Biochemist: The target is a phage gp6-like head-tail connector protein from Bacillales, possibly a single domain of it, and the binder is an antibody Fv.

Target sequence: MKPEEVPVEMLEDFKARMRIFHKTEDKNLRRLLSSSYAAVQSTCGKFDIKNNIEGEELVFERARYAYYDSVEFFEPNFVRRLHAFGMSLVVLEDETV

Starting heavy and light chains: VH: QVHLQQSGAELMKPGASVKISCKATGYNFTHDHQEWVKQRPGHGLEWLGEIHFEKGETHYNEKFKGKATFTTDTSSNTAYMQLSSLTSEDSAVYYCSRRDPLFYDYYWGQGTSVTVSS VL: DIVMTQATPSIPVTPGESVSISCRSNKSKEELGVYMELYWFLQRPGQSPRLLIFRTYYLSSGVPDRFSGSGSGTAFTLRISRVEAADVGIYFCLQMTYDPPTFGAGTKLELK

Structure prediction before any mutation:
Amino acid sequence: MKPEEVPVEMLEDFKARMRIFHKTEDKNLRRLLSSSYAAVQSTCGKFDIKNNIEGEELVFERARYAYYDSVEFFEPNFVRRLHAFGMSLVVLEDETV
Amino acid sequence: QVHLQQSGAELMKPGASVKISCKATGYNFTHDHQEWVKQRPGHGLEWLGEIHFEKGETHYNEKFKGKATFTTDTSSNTAYMQLSSLTSEDSAVYYCSRRDPLFYDYYWGQGTSVTVSS
Amino acid sequence: DIVMTQATPSIPVTPGESVSISCRSNKSKEELGVYMELYWFLQRPGQSPRLLIFRTYYLSSGVPDRFSGSGSGTAFTLRISRVEAADVGIYFCLQMTYDPPTFGAGTKLELK
């Protein structure tokens, strides 16, 4: 997903979490969401953000850590949730095939 | 680990202004938000607004915009709230709280009683 | 503004019992309700409020695991297992999902 492809609803949901009420950072926030989606998929496996509540949550949490220049704390703090989400994607793929 | 110490009780006349302080001790995060909360008997708790402690950026509850003004002094690790044009409806206990939006640390001061008498 | 309702103003308990404290919003987006920015605080007599639960489910640092939070849609619950005397005080919720943040009126937990 390229930054310009981030849905307006996804951006606004993230801004609500961050309590950001202006539009002056929207370009940067789209970049953080895009890069975080790529990073979570690299760790856990590919998924559709619109159909995965836990996946979207992990993307938002990584983007939040990155916004505060603290991305190095994301994986250590989320190691169990990242593993569990990755395992859930493997199980779903097996059931689909 | 963070302690918030508020200034003492204030007895005020209608029409005056009052400034309440909230000093933090412990450690500083550059991303902390300083918040203010009003508590009146029978009215519960009302969120007044927040200020980014280091940047000074504010967001007010529209209900209190113009009534409350937030400032900070980063050198003394102190936040301030000024209440203007006091009326009896401003008589309340006012809390400061500090929220770290990254790690969800959330600390409250002891409260400051403001009494507006005729 | 979002109204947060704590319908029970006081709950008498005996130490060792389990108790649930409810908080309900008058507005929900189903997706946000799962991950709502809902906080639970305890204010013990003569003390500042202390954070117990953030984001509906998560224990704040130093909070015993006999506290737990849950929620779905508009309904949120703080559960306390094996209540202790030190747990007496006023429990209130705060939502920060919708602007402005709004508080519940509080539920007092008191010993029988």
């Amino acid at each position: 997903m390229k930054p310009e492809e981030v849905p307006v609803e996804m951006l606004e949901d993230f801004k609500a979490r961050m309590r950001i009420f202006h539009k002056t950072e929207d370009k940067n926030l789209r970049r953080l969401l895009s890069s975080s989606y790529a990073a979570v998929q690299s760790t856990c496996g590919k998924f559709d953000i619109k159909n995965n509540i836990e996946g979207e949550e992990l993307v938002f949490e990584r983007a939040r850590y990155a916004y505060y220049d603290s991305v190095e704390f994301f994986e250590p703090n989320f190691v169990r949730r990242l593993h569990a989400f990755g395992m859930s994607l493997v199980v779903l793929e097996d059931e689909t095939v | 680990q963070v302690h918030l110490q508020q200034s003492g009780a204030e007895l005020m006349k209608p029409g005056a202004s009052v400034k309440i302080s909230c000093k933090a001790t412990g450690y500083n995060f550059t991303h902390d938000h300083q918040e203010w909360v009003k508590q009146r008997p029978g009215h519960g708790l009302e969120w007044l607004g927040e200020i980014h402690f280091e940047k000074g950026e504010t967001h007010y509850n529209e209900k209190f915009k113009g009534k409350a003004t937030f400032t900070t002094d980063t050198s003394s690790n102190t936040a301030y709230m000024q209440l203007s044009s006091l009326t009896s409806e401003d008589s309340a206990v006012y809390y400061c709280s500090r929220r770290d939006p990254l790690f969800y640390d959330y600390y409250w001061g002891q409260g400051t009683s403001v009494t507006v008498s005729s | 503004d979002i109204v947060m309702t704590q319908a029970t103003p006081s709950i008498p308990v005996t130490p060792g019992e389990s108790v649930s404290i409810s908080c309900r919003s008058n507005k929900s987006k189903e997706e946000l309700g799962v991950y709502m920015e809902l906080y639970w605080f305890l204010q013990r007599p003569g003390q500042s409020p202390r954070l117990l639960i953030f984001r509906t489910y998560y224990l704040s640092s130093g909070v015993p695991d006999r506290f737990s939070g849950s929620g779905s849609g508009t309904a949120f619950t703080l559960r306390i297992s094996r209540v202790e005397a030190a747990d007496v005080g006023i429990y209130f919720c705060l939502q920060m999902t919708y602007d402005p943040p709004t508080f519940g009126a509080g539920t007092k937990l008191e010993l029988k």

What is the site like?

Structural biologist: It is mostly helical, mixing charged residues with Tyr65 and Tyr68, and includes a loop carrying Arg19, Phe21 and His22. Numbering runs sequentially along each chain, without an antibody scheme. Every structure and outcome here is computed, and none comes from an assay.

Biochemist: The best design so far is our template. Tell me whether light Pro101→Arg affects binding. This CDR-L3 proline rests against target Arg19.

Structural biologist: It seems to: predicted binding weakens. No reliable pose emerges, but a positive charge beside Arg19 would plausibly be repelled.

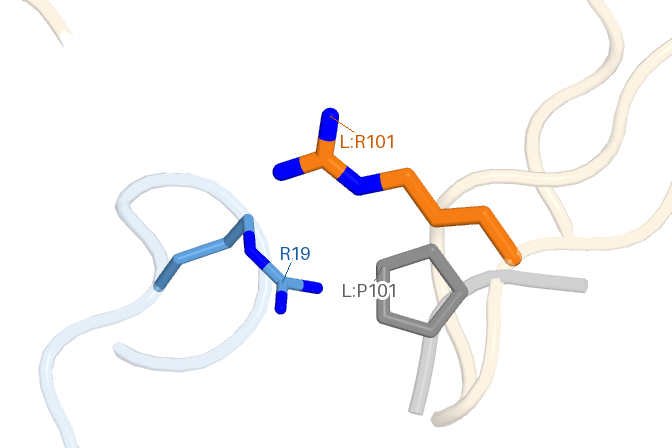
Light Pro101→Arg beside target Arg19, with the old side chain gray, the new one orange and target residues blue. Only one of the repeated predictions is pictured each time, with dashes for its possible hydrogen bonds; only those that persist from model to model count as bonds in the text.

Biochemist: Light Thr97, also in CDR-L3, only grazes target Ala16. Does Thr97→Asp improve binding?

Structural biologist: No, it is predicted to bind worse. The complex is too uncertain to read, though a carboxylate may be costly to bury there.

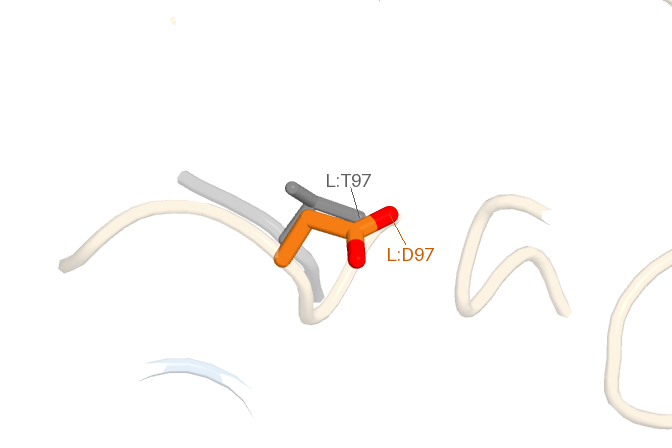
Light Thr97→Asp, with no target residue near enough to draw.

Biochemist: Light Tyr58 in CDR-L2 hydrogen-bonds to target Arg81. Does Tyr58→Asn compromise recognition?

Structural biologist: No, modelled recognition is about the same, and the template stays. Asn58 makes no lasting contact and heavy Phe103 leaves target Tyr65, while light Glu37 gains a salt bridge to target Arg17. The Arg81 bond may be dispensable, or its loss offset.

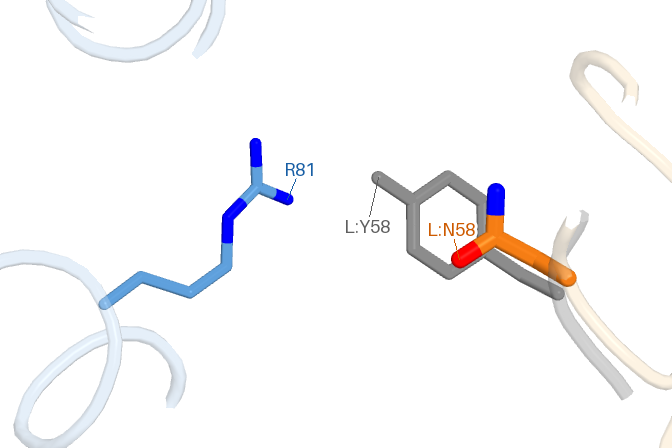
Light Tyr58→Asn with target Arg81.

Biochemist: Heavy Phe103 in CDR-H3 packs against target Tyr65, and light Tyr35 in CDR-L1 against target Ile53 and Glu57. Is heavy Phe103→Thr + light Tyr35→Phe a worse binder than the template?

Structural biologist: No, it is predicted to bind better and becomes the template. Thr103 has no steady contact, and Phe35 keeps Ile53. The light Glu37 bridge to target Arg17 appears again, while heavy Trp47 leaves target Arg19. A ring without a hydroxyl may suit the nonpolar Ile53, but neither substitution can be credited alone.

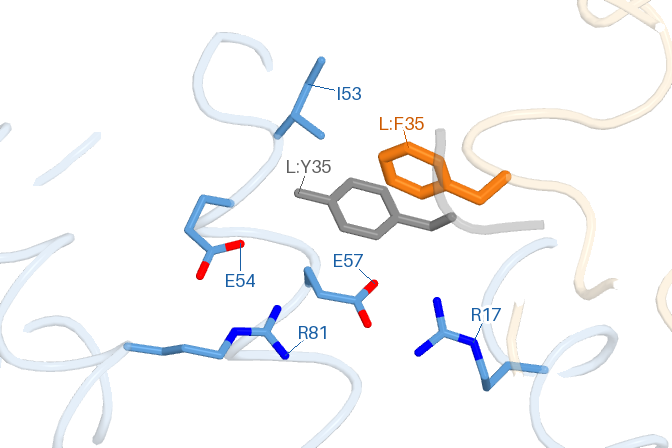
Light Tyr35→Phe with target Arg17, Ile53, Glu54, Glu57 and Arg81.

Biochemist: Heavy Pro101 in CDR-H3 lies against target Tyr68 and makes a backbone hydrogen bond to target Arg64. Is Pro101→Phe harmful or helpful?

Structural biologist: Harmful, by prediction. Both contacts persist, but neighbouring heavy Leu102 loses its packing with target Ser70. The bulky, rigid ring may nudge the loop out of place.

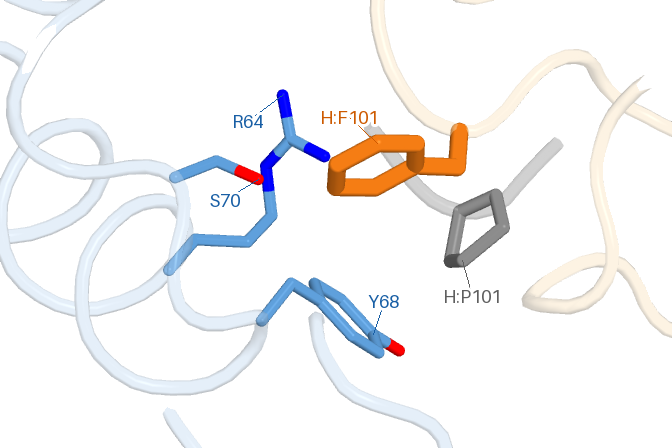
Heavy Pro101→Phe with target Arg64, Tyr68 and Ser70.

Biochemist: Heavy Tyr104 both packs against and hydrogen-bonds to target Arg64, and light Phe35 touches target Ile53. Does heavy Tyr104→Phe + light Phe35→Met make a better or a worse binder?

Structural biologist: A worse one, as modelled. Phe104 keeps the packing without the hydrogen bond, and Met35 loses Ile53. Heavy Leu102 gains target Tyr68, but light Arg55 now sits near the like-charged Arg64. Losing either the hydroxyl at 104 or the ring at 35 could be responsible.

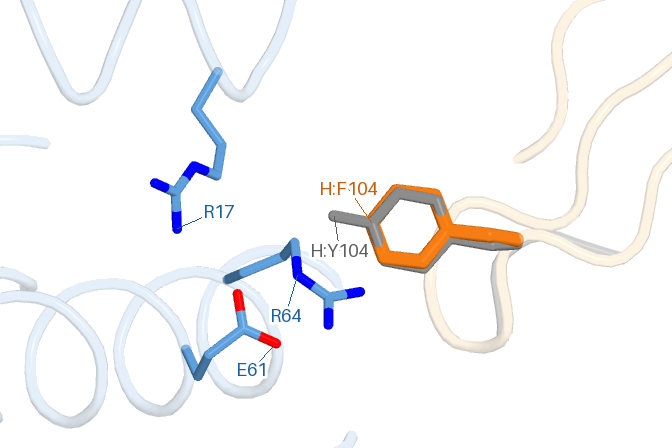
Heavy Tyr104→Phe with target Arg17, Glu61 and Arg64.

Biochemist: Tell me whether heavy Pro101→Met + light Gly33→Arg affects binding. The proline contacts target Arg64 and Tyr68, and the CDR-L1 glycine just brushes target Asp13.

Structural biologist: It seems to: predicted binding improves, so this is the new template. Met101 keeps both contacts and also reaches target Met18 and Arg19, while Arg33 forms a salt bridge with Asp13. Heavy His33 and Glu50 now pack against Arg19, and heavy Glu57 hydrogen-bonds to target His22, though light Asp99 leaves target Phe21. Flexible methionine may fit where phenylalanine does not, but the new charge pair could matter as much.

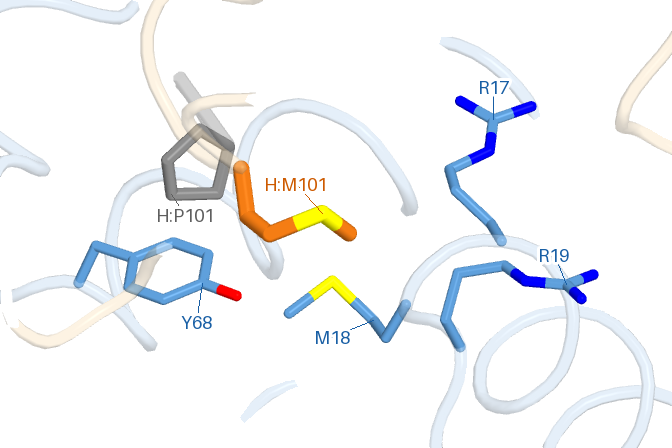
Heavy Pro101→Met with target Arg17, Met18, Arg19 and Tyr68.

Biochemist: Heavy Leu102 nestles against target Tyr65, Tyr68 and Ser70, with a backbone bond to Arg64, and light Arg33 pairs with target Asp13. Does heavy Leu102→Met + light Arg33→Lys improve binding?

Structural biologist: No, computed binding falls. Met102 keeps all those contacts, and Lys33 bridges both Asp13 and target Glu56, so the contacts don't explain the decline.

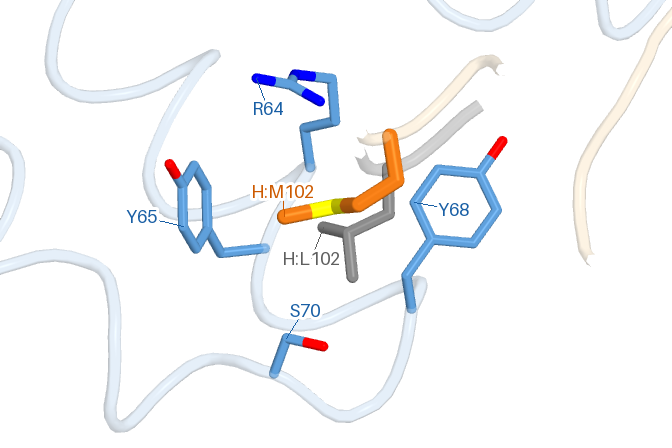
Heavy Leu102→Met with target Arg64, Tyr65, Tyr68 and Ser70.

Biochemist: Does heavy Leu102→Glu + light Arg55→Lys compromise recognition? The leucine sits by those target tyrosines. The CDR-L2 arginine forms salt bridges with target Glu57 and Glu61, close to target Arg17 and Arg64.

Structural biologist: Yes, predicted recognition is severely compromised, and no dependable pose remains. A charge probably fits poorly against the aromatic patch, and lysine may not span two glutamates as arginine does. Their effects can't be separated.

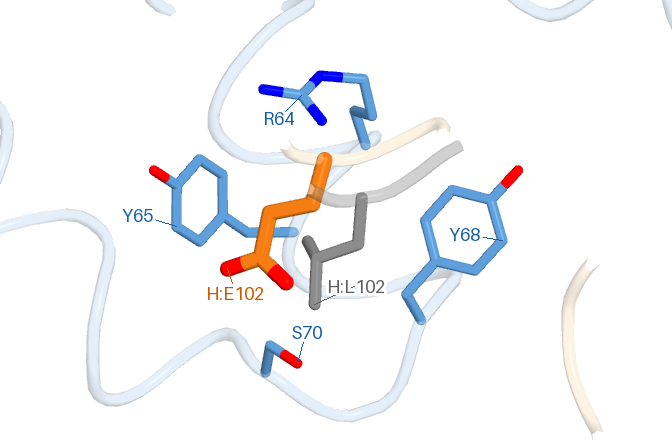
Heavy Leu102→Glu with target Arg64, Tyr65, Tyr68 and Ser70.

Biochemist: Heavy His31 in CDR-H1 leans on target Tyr68, and light Arg33 bridges to target Asp13. Is heavy His31→Met + light Arg33→Lys worse than the template?

Structural biologist: Yes, it is expected to bind worse. Met31 has no stable contact, and Lys33 hardly reaches Asp13. Heavy Thr30 and Asp32 take up contacts with Tyr68, while heavy His33 leaves target Arg19. Both lysine candidates fall behind, which hints that arginine suits light position 33, although each carries a second substitution.

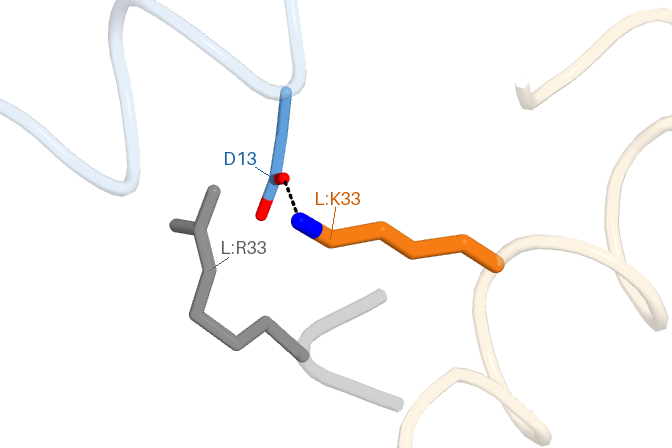
Light Arg33→Lys with target Asp13, the old binder overlaid on the new pose.

Biochemist: Heavy Glu54 in CDR-H2 has no steady contact with the target. Is Glu54→Lys harmful or helpful?

Structural biologist: The prediction says harmful. Lys54 finds no partner either, and the hydrogen bond from heavy Glu57 to target His22 disappears. Reversing the charge may disturb this loop indirectly.

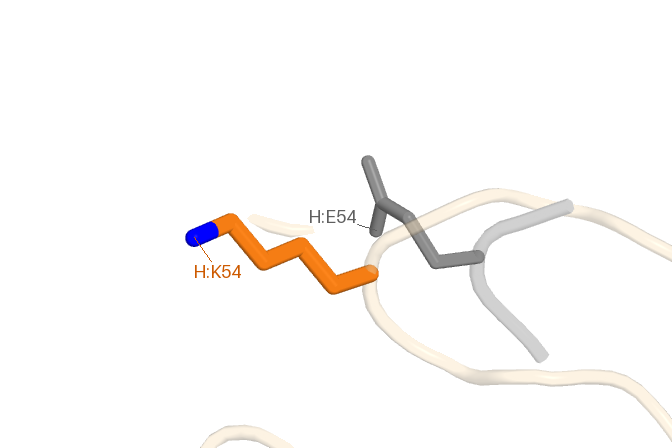
Heavy Glu54→Lys, with no target residue within drawing range.

Biochemist: Heavy Glu50 in CDR-H2 packs against target Arg19 and forms a salt bridge with it, while heavy Tyr104 holds target Arg64. Does heavy Glu50→Tyr + heavy Tyr104→His give a better or a worse binder?

Structural biologist: A far worse one, by prediction, with no trustworthy pose. Arg19 would lose an acidic partner and Arg64 its tyrosine, so either substitution, or both, could account for it.

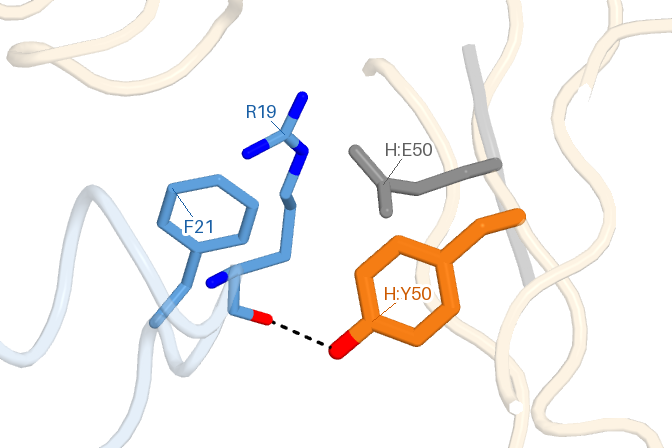
Heavy Glu50→Tyr with target Arg19 and Phe21.

Biochemist: Tell me whether light Tyr58→Ser + light Asp99→Pro affects binding. The tyrosine hydrogen-bonds to target Arg81, and the CDR-L3 aspartate forms a salt bridge with target Arg19.

Structural biologist: It seems to: modelled binding weakens sharply. Neither new residue keeps hold of the target. Since asparagine at 58 is tolerated, I suspect the lost Arg19 bridge or proline's constraint on the backbone, though serine may contribute.

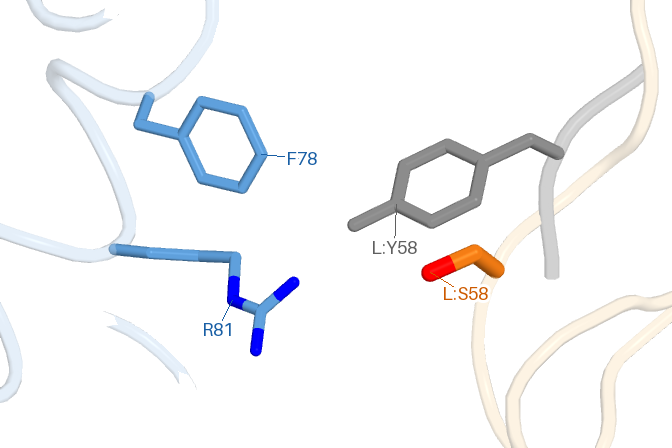
Light Tyr58→Ser with target Phe78 and Arg81.

Biochemist: Heavy Lys55 in CDR-H2 makes a salt bridge with target Glu25. Does Lys55→Thr improve binding?

Structural biologist: No, predicted binding drops. The bridge is gone, and heavy His33 comes away from target Arg19. Short, neutral threonine presumably cannot replace that charge pairing.

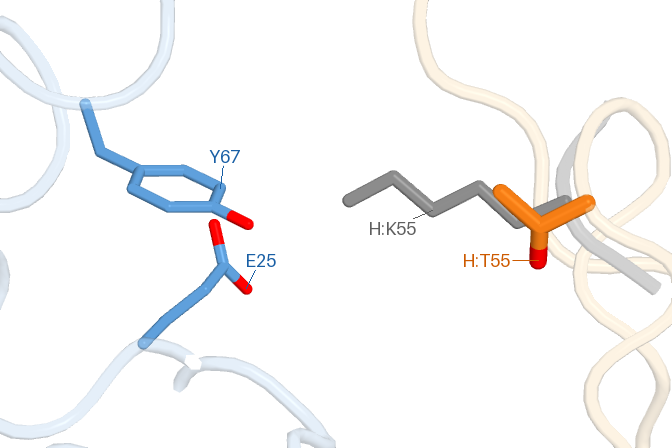
Heavy Lys55→Thr with target Glu25 and Tyr67.

Biochemist: Heavy Tyr106 in CDR-H3 makes no lasting contact with the target. Does Tyr106→Arg compromise recognition?

Structural biologist: No, computed recognition improves, and this candidate becomes the template. Arg106 has no steady contact either, so direct interactions don't explain the gain. An effect on loop shape or overall charge is only a guess.

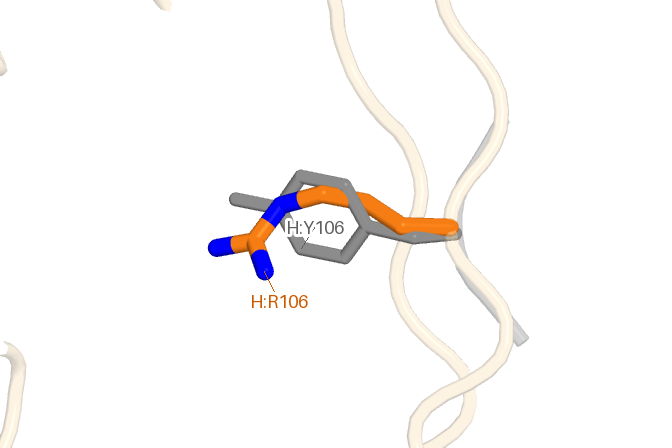
Heavy Tyr106→Arg, with no target residue close enough to show.

Biochemist: Which design is best overall?

Structural biologist: That last one, carrying heavy Pro101→Met + Phe103→Thr + Tyr106→Arg and light Gly33→Arg + Tyr35→Phe. It is predicted to bind far better than the starting design, with moderate confidence in the interface.

Final sequences: VH: QVHLQQSGAELMKPGASVKISCKATGYNFTHDHQEWVKQRPGHGLEWLGEIHFEKGETHYNEKFKGKATFTTDTSSNTAYMQLSSLTSEDSAVYYCSRRDMLTYDRYWGQGTSVTVSS VL: DIVMTQATPSIPVTPGESVSISCRSNKSKEELRVFMELYWFLQRPGQSPRLLIFRTYYLSSGVPDRFSGSGSGTAFTLRISRVEAADVGIYFCLQMTYDPPTFGAGTKLELK

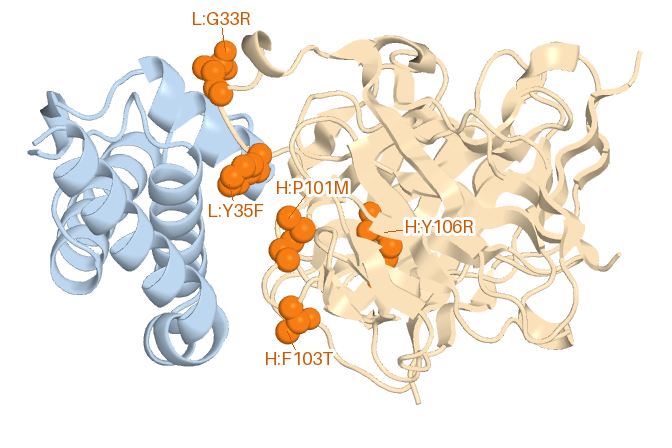
The whole final complex, with the target pale blue, the binder pale orange and side chains that differ from the start as orange spheres.

Biochemist: So what does this target want from a binder?

Structural biologist: The predictions favor acidic partners for target Arg19, at heavy Glu50 and light Asp99, with heavy His33 packed alongside. Heavy Glu57 and His59 meet His22 and Phe21 on the same target loop.

Around target Arg64, Tyr65 and Tyr68, they favor flexible, nonpolar methionine at heavy 101, leucine at 102 and a hydrogen-bonding tyrosine at 104, with heavy His31 against Tyr68. On the light chain, they favor arginine at 33 for target Asp13, arginine at 55 for target Glu57 and Glu61, and phenylalanine at 35 against target Ile53. Many of these preferences rest on paired substitutions, so they are tentative individually.

They argue against arginine at light 101, aspartate at light 97, phenylalanine at heavy 101 and, with less certainty, a charge at heavy 102 or removal of either acid facing Arg19. Heavy Glu54 and Lys55 also seem worth keeping, although neither holds the target steadily in the final model.